The target is a flavodoxin family protein from Trichomonas vaginalis: MLERSMIAYATQRGTAAAAAQRFSEILHMPVSSVTDIHPADLKQYNKIVLVVSNYGHGEAPPQCEAFFEEFFAIKDPDYFNGVQFAVFGCGSSKKAPYYLTFTKNVEQKMIELGATKIAEMGFVDSKNPDKSAIETWPVQLKFDEL

The starting design is a 67-residue minibinder: QYDDDDIDDQFFALALLLDEISSSGNPAARDLFYYYYNQLKKMMKDSGKKSKDDDELEKLYKKAEKQ

Predicted structure:
């Protein structure tokens, strides 16, 4: 196997970290917090799962600010060429309409930087928690189809 | 800022981590559980809130200890 994979999570309160641990068990992929890496570190992987908490009014988790400031500043449309990815969002529908906004922005930025989306965005809502999303979404990922 | 949505998120996160500990014994999930447990406990103490949430948090802690 010449493929390299990573689950990278961004969390303030731990929900994305928890989901990432479960995804690691299902997908057999290593896990890292975005606070321990830079966006450039993601270029060494051809399979990436991003697990992202939405904060405030569609913002990054505050403790992850450094990673996302760097990430959104990248302009090279070929930056992630050859990278396949999927994004899973964590948030609370009590904060509608903002609770998916940041996750969508991250997904769109990966596409702008040349990565290939391989699945529809997943989501878990802490206001109406349904663990089945965490159990079923990763099973649907189709990295091998590309 | 601390609010009710933050508490719901953190209890959900702790519940997910506890399930991971229970099902697999994952030491990373256990480390994360205690990290976020201590964060929530400190946040509740700093806010001055005493509530049913304190009791619920200690129940989750005891469940994690039994694993």
């Amino acid at each position: 196997m010449l493929e390299r994979s990573m689950i990278a999570y961004a969390t303030q309160r731990g929900t994305a970290a928890a989901a990432a641990q479960r995804f690691s068990e299902i997908l057999h992929m290593p896990v890292s917090s975005v606070t321990d890496i830079h966006p450039a570190d993601l270029k060494q992987y051809n399979k990436i799962v991003l697990v992202v908490s939405n904060y405030g009014h569609g913002e990054a988790p505050p403790q992850c600010e450094a990673f996302f400031e760097e990430f959104f500043a990248i302009k090279d449309p070929d930056y992630f060429n050859g990278v396949q990815f999927a994004v899973f969002g964590c948030g609370s529908s009590k904060k509608a309409p903002y609770y998916l906004t940041f996750t969508k922005n991250v997904e769109q930025k990966m596409i702008e930087l040349g990565a290939t989306k391989i699945a529809e965005m997943g989501f878990v809502d802490s206001k109406n928690p349904d663990k089945s999303a965490i159990e079923t979404w990763p099973v649907q990922l189709k990295f091998d189809e590309l | 800022q601390y609010d009710d949505d933050d508490i719901d998120d953190q209890f959900f996160a702790l519940a997910l981590l506890l399930d991971e500990i229970s099902s697999s014994g994952n030491p990373a999930a256990r480390d994360l559980f205690y990290y976020y447990y201590n964060q929530l406990k400190k946040m509740m103490k700093d806010s001055g809130k005493k509530s049913k949430d304190d009791d619920e948090l200690e129940k989750l802690y005891k469940k994690a200890e039994k694993q």

The site on the target includes a loop and helix running from Thr11 to Glu25, a stretch from Val124 to Ile134, and nearby loops carrying Tyr55, Lys94 and Lys95. The binder meets it mainly with its first two helices.

All structures and binding outcomes here come from computation, not measurement. Each mutant is compared with the reference, the best design so far. Swaps are always in the binder.

## Mutant 1

What does Asp9→Glu/Gln10→Asn/Leu16→Glu do? Asp9 hydrogen-bonds to target Thr15 and Ser126, Gln10 rests on target Arg13, and Leu16 lies against target Ala18, Lys131 and Ile134.

Prediction: Binding is expected to weaken sharply, and no reliable pose emerges. Putting a charge on a largely nonpolar patch at position 16 is a plausible cause.

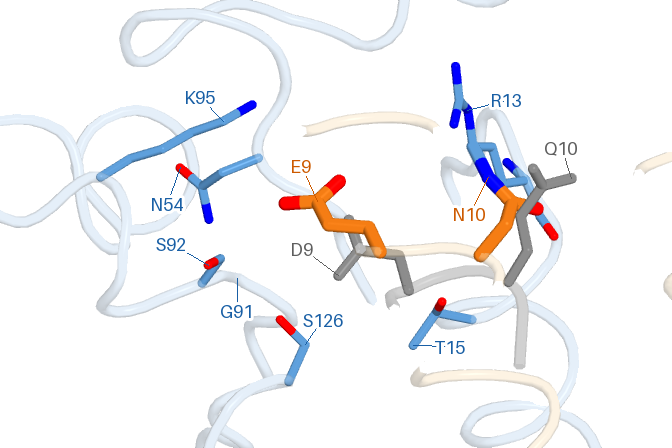
Asp9→Glu/Gln10→Asn near target Arg13, Thr15 and Ser126, with old side chains gray, new ones orange and target residues blue. The close-ups each come from a single predicted structure, whose polar contacts are dashed; some don't hold up in repeat predictions, and the text doesn't count them.

## Mutant 2

How does Asn26→Gln/Tyr36→Asp fare? Asn26 hydrogen-bonds to target Gln21, while Tyr36 covers target Arg13 and Gly14.

Prediction: It ranks far worse, without a dependable pose. A short aspartate probably cannot replace the ring's broad surface.

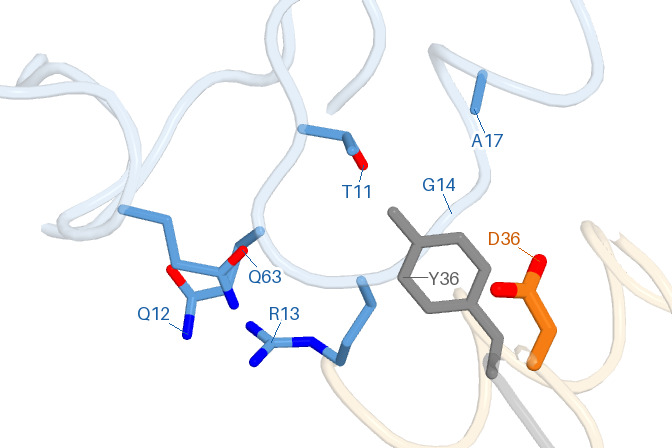
Tyr36→Asp beside target Arg13 and Gly14.

## Mutant 3

What about Asp19→Arg/Asn26→Leu? Asp19 forms a salt bridge with target Lys131, and Asn26 bonds to target Gln21.

Prediction: The predicted effect is strongly negative. Arg19 pairs with target Glu135 instead, Leu26 finds no lasting partner, and binder Leu16 loses touch with Lys131. The new salt bridge apparently does not repay these losses.

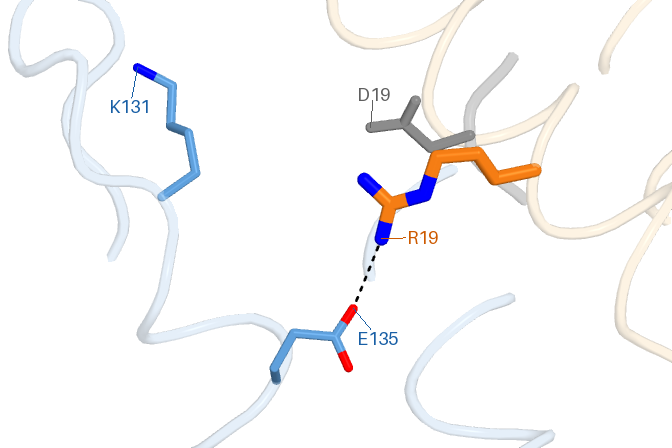
Asp19→Arg with target Lys131 and Glu135.

## Mutant 4

Does Asp5→Gln/Leu32→Tyr change things? Asp5 pairs with target Lys94, and Leu32 sits on target Ala17 and Gln21.

Prediction: The pair is predicted to weaken binding. Gln5 lies against target Ser92 and Lys95, while Tyr32 keeps Gln21, leaves Ala17 and hydrogen-bonds to target Tyr9. Losing either the Lys94 salt bridge or the leucine's fit could be responsible.

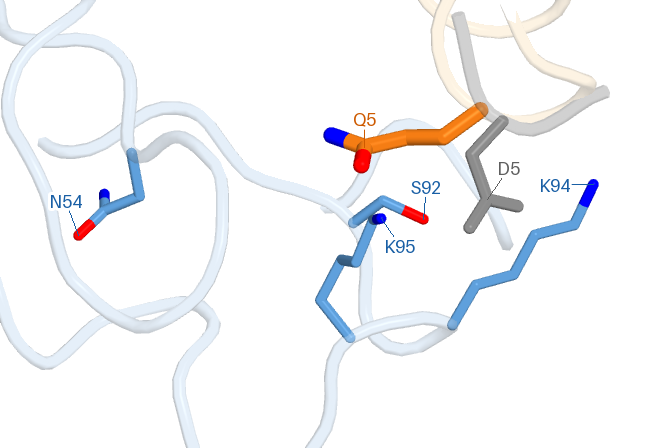
Asp5→Gln among target Ser92, Lys94 and Lys95.

## Mutant 5

What follows from Asp4→His/Ala13→Leu/Met43→Glu? Asp4 has no regular partner, Ala13 nestles against target Gly14 and Thr15, and Met43 grazes target Arg13.

Prediction: This mutant ranks much worse and cannot be placed with confidence. Alanine lies close to the target's backbone, where leucine may not fit.

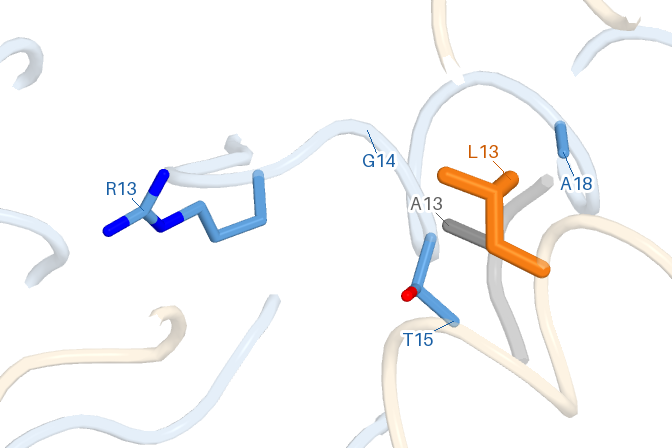
Ala13→Leu facing target Gly14 and Thr15.

## Mutant 6

And Ala13→Glu/Glu20→Leu? Ala13 faces target Gly14 and Thr15. Glu20 leans on target Arg22, near the like charge of target Glu25.

Prediction: The predicted effect is large and negative, with no trustworthy pose. Any relief from removing that repulsion may be outweighed by crowding at position 13.

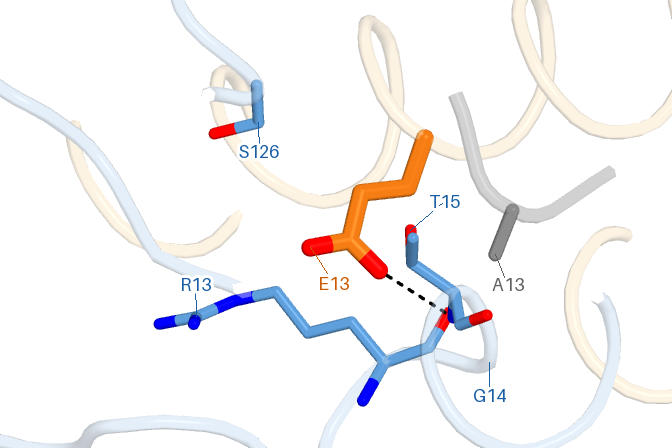
Ala13→Glu near target Arg13, Gly14 and Thr15.

## Mutant 7

How about Asp9→Glu/Gln10→Thr? Asp9 bonds to target Thr15 and Ser126, and Gln10 touches target Arg13.

Prediction: These swaps are predicted to strengthen binding, and the mutant becomes the reference. Glu9 keeps the backbone hydrogen bond with Thr15 and lies against Arg13 and Ser126, while Thr10 only brushes Arg13. Binder Asp5 gains a salt bridge to target Lys95. Glutamate's longer reach may help, and its presence here suggests it was not, alone, the problem in mutant 1.

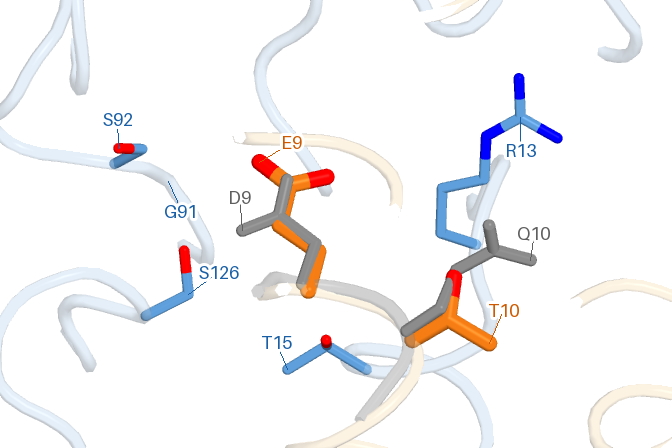
Asp9→Glu/Gln10→Thr with target Arg13, Thr15 and Ser126.

## Mutant 8

What comes of Tyr2→Asn/Leu17→Asp/Glu20→His? Tyr2 skims target Arg13, Leu17 rests on target Ala18, and Glu20 lies along target Gln21, Arg22 and Glu25.

Prediction: It ranks better and takes over as the reference. His20 keeps those neighbors and hydrogen-bonds to Glu25, while Asn2 and Asp17 make little or no contact. Binder Gln1 now engages target Tyr55, Gly56 and Lys95, though binder Glu9 loses its Thr15 bond. Trading repulsion for a hydrogen bond likely helps, but the swaps cannot be credited separately.

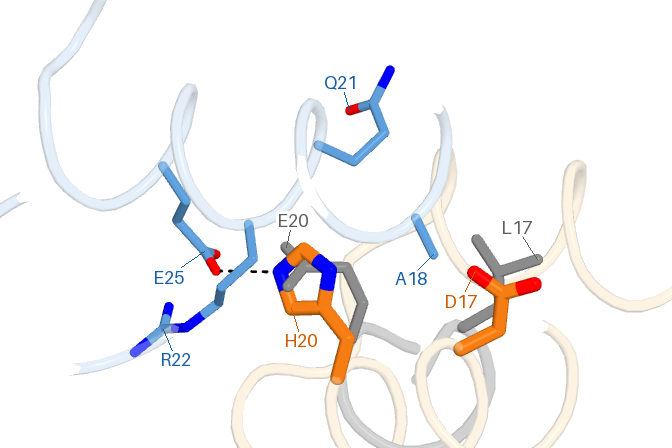
Glu20→His/Leu17→Asp beside target Ala18, Gln21, Arg22 and Glu25.

## Mutant 9

Where does Ala13→Arg/Leu32→Thr/Gln39→Phe land? Ala13 meets target Gly14 and Thr15, Leu32 meets target Ala17 and Gln21, and Gln39 has no stable contact.

Prediction: It ranks far below the reference, and its pose is uncertain. Bulk at position 13 is again a suspect, as is the smaller side chain at 32.

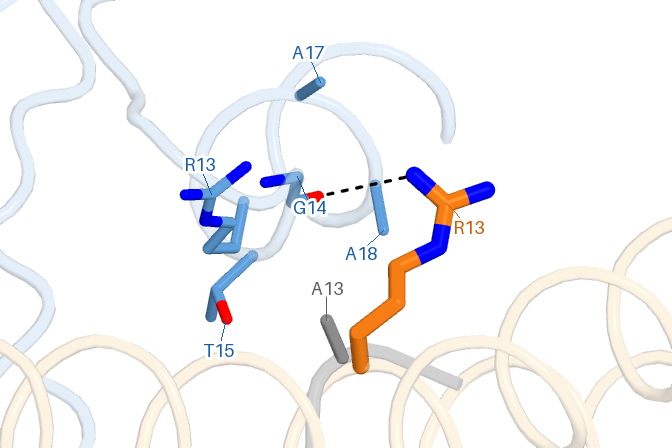
Ala13→Arg near target Arg13, Gly14 and Thr15.

## Mutant 10

What is the effect of Leu16→Ile/Ala64→Val? Leu16 touches target Ala18, Lys131 and Ile134, while Ala64 sits off the interface in the third helix.

Prediction: The predicted effect is positive, making this the new reference. Ile16 keeps the same partners and Val64 has none. Binder Asp8 gains a salt bridge to target Lys127, and binder Phe12 reaches target Asp125. Isoleucine's branching may seat the helix better, though an indirect role for valine remains possible.

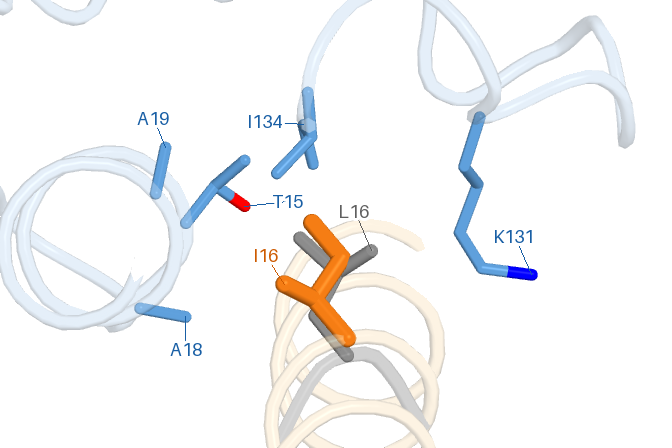
Leu16→Ile against target Ala18, Lys131 and Ile134.

## Mutant 11

What happens with Ala15→Ser/Asp17→Leu/Asn26→Ser? Ala15 lightly touches target Lys131, Asp17 target Ala18, and Asn26 target Gln21 and Glu25.

Prediction: Predicted binding is essentially unchanged, so the reference stays. Ser15 bonds to Lys131, Leu17 settles on Ala18, and Ser26 bonds to Glu25. Binder Ser24 and Gln1 lose their bonds to target Glu25 and Lys95, respectively, so gains and losses may cancel.

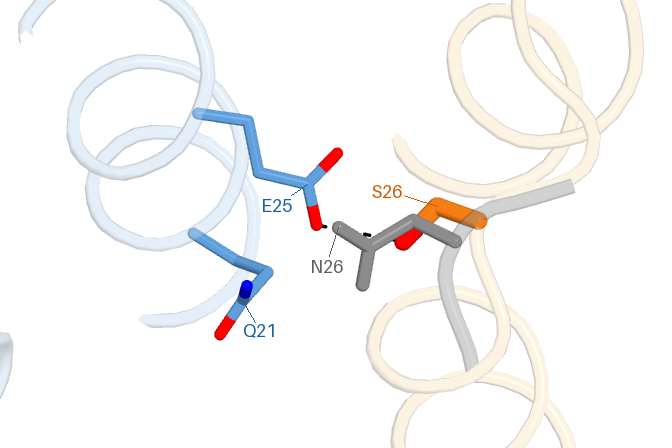
Asn26→Ser near target Gln21 and Glu25.

## Mutant 12

How does Ala13→Val/Ser23→Asn/Tyr36→Phe compare? Ala13 adjoins target Gly14 and Thr15, Ser23 grazes target Arg22, and Tyr36 lies over target Arg13 and Gly14.

Prediction: The trio is predicted to weaken binding greatly. Val13 and Phe36 keep the old partners and Asn23 bonds to target Glu135, but binder Gln1 lets go of target Tyr55, Gly56 and Lys95. Even valine may be large enough to shift the helix.

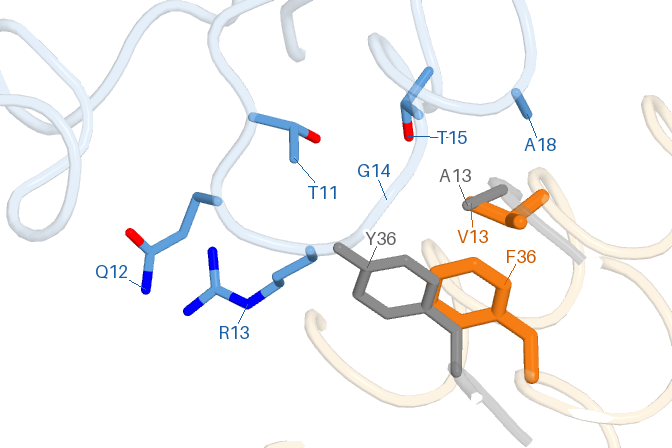
Ala13→Val/Tyr36→Phe with target Arg13, Gly14 and Thr15.

## Mutant 13

What does Ser51→Pro/Asp54→Glu bring? Both positions are in the third helix, with no consistent target contact.

Prediction: It ranks about level, and the reference is kept. The new residues also stay clear of the target, which probably explains the tie.

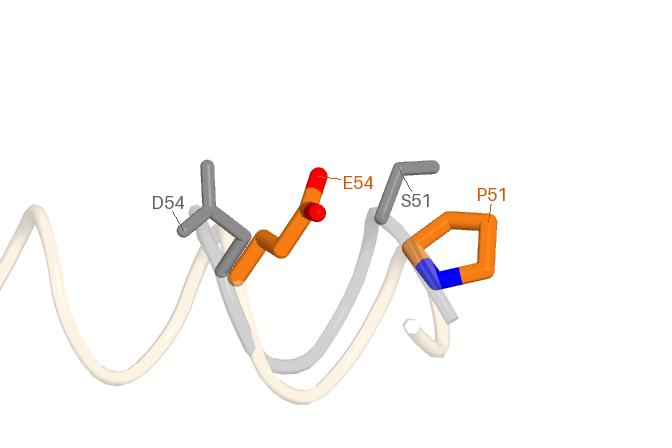
Ser51→Pro/Asp54→Glu, with no target residue close enough to draw.

## Mutant 14

What about Ser23→Leu/Asn26→Ser? Ser23 just reaches target Arg22, and Asn26 skims target Gln21 and Glu25.

Prediction: The mutant ranks far worse. Leu23 holds no contact, Ser26 bonds to Gln21, and binder Gln1 and Asp6 lose hydrogen bonds to the target. Ser26 was tolerated in mutant 11, so suspicion falls on Leu23, though its contacts offer no clear explanation.

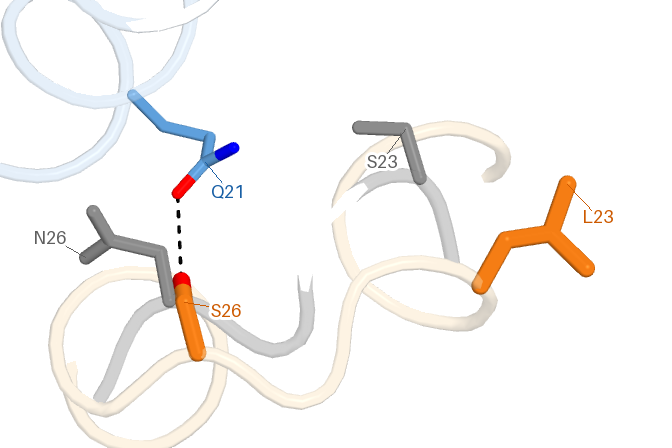
Asn26→Ser/Ser23→Leu near target Gln21, with the old binder laid onto the new pose.

## Mutant 15

How does Phe12→Trp/Met43→His do? Phe12 sits among target Thr15, Val124, Asp125, Ser126 and Lys131, and Met43 rests on target Arg13.

Prediction: Modelled binding weakens steeply, leaving no convincing pose. Tryptophan may overfill the hollow that phenylalanine occupies, although His43 could share the blame.

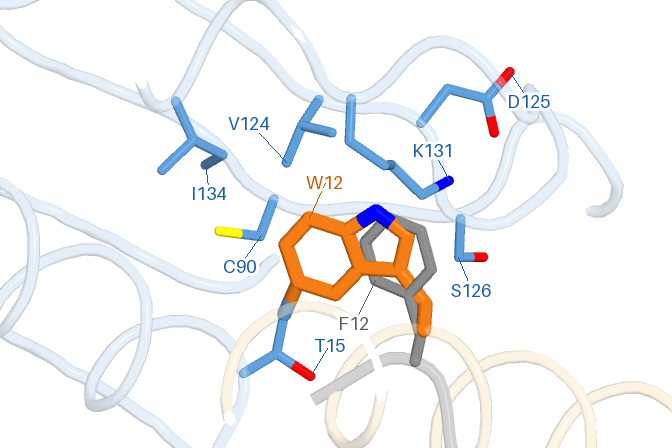
Phe12→Trp among target Thr15, Val124, Ser126 and Lys131.

## Mutant 16

What results from Asp8→Glu/Asp17→Tyr? Asp8 pairs with target Lys127, and Asp17 hardly touches target Ala18.

Prediction: The predicted effect is heavily negative. Glu8 bridges target Lys94 and Lys127, and Tyr17 bonds to the backbone of target Gly14 and Ala18. However, binder His20 loses target Gln21 and Glu25, perhaps because the bulky ring displaces that part of the helix.

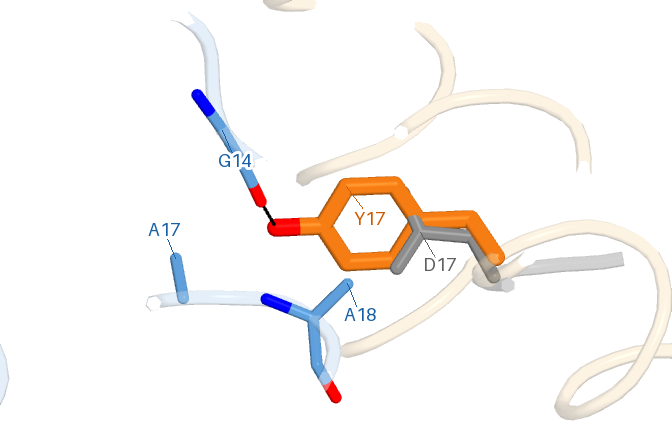
Asp17→Tyr beside target Gly14, Ala17 and Ala18.

## The final design

The overall best is mutant 10, which carries Tyr2→Asn/Asp9→Glu/Gln10→Thr/Leu16→Ile/Leu17→Asp/Glu20→His/Ala64→Val. It ranks far better than the starting design, with a confidently predicted interface.

Its sequence is: QNDDDDIDETFFALAIDLDHISSSGNPAARDLFYYYYNQLKKMMKDSGKKSKDDDELEKLYKKVEKQ

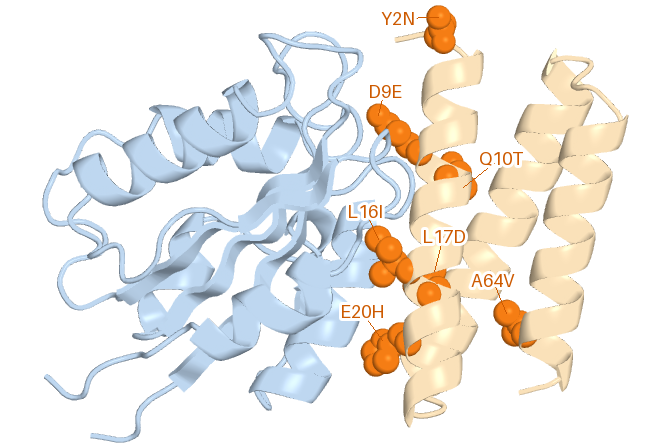
The whole final complex, with the target pale blue, the binder pale orange and side chains that differ from the start as orange spheres.

## What this target wants

Every mutant combines swaps, so these preferences are inferences. The predictions favor a snug nonpolar center on the binder's first helix: phenylalanine at 12 beside target Val124, little alanine at 13 against target Gly14 and Thr15, and an aliphatic residue such as isoleucine at 16 on target Ala18 and Ile134. From the second helix, they favor Leu32 on target Ala17 and Gln21, and Tyr36 over target Arg13 and Gly14.

Around that center, they favor acids facing the target's positive charges: Asp5 for Lys94 and Lys95, Asp6 for Arg13, Asp8 for Lys127 and Asp19 for Lys131. The best design also has Glu9 by target Thr15, His20 bonding to target Glu25, and Gln1 reaching the target's Tyr55 loop.

The predictions argue against anything larger than alanine at 13, bulky rings at 12 and 17 beyond what the best design carries, acids at 16 or 36, and a positive charge at 19. Extra hydrogen bonds and salt bridges are not enough in themselves, since several mutants gain them and still rank worse.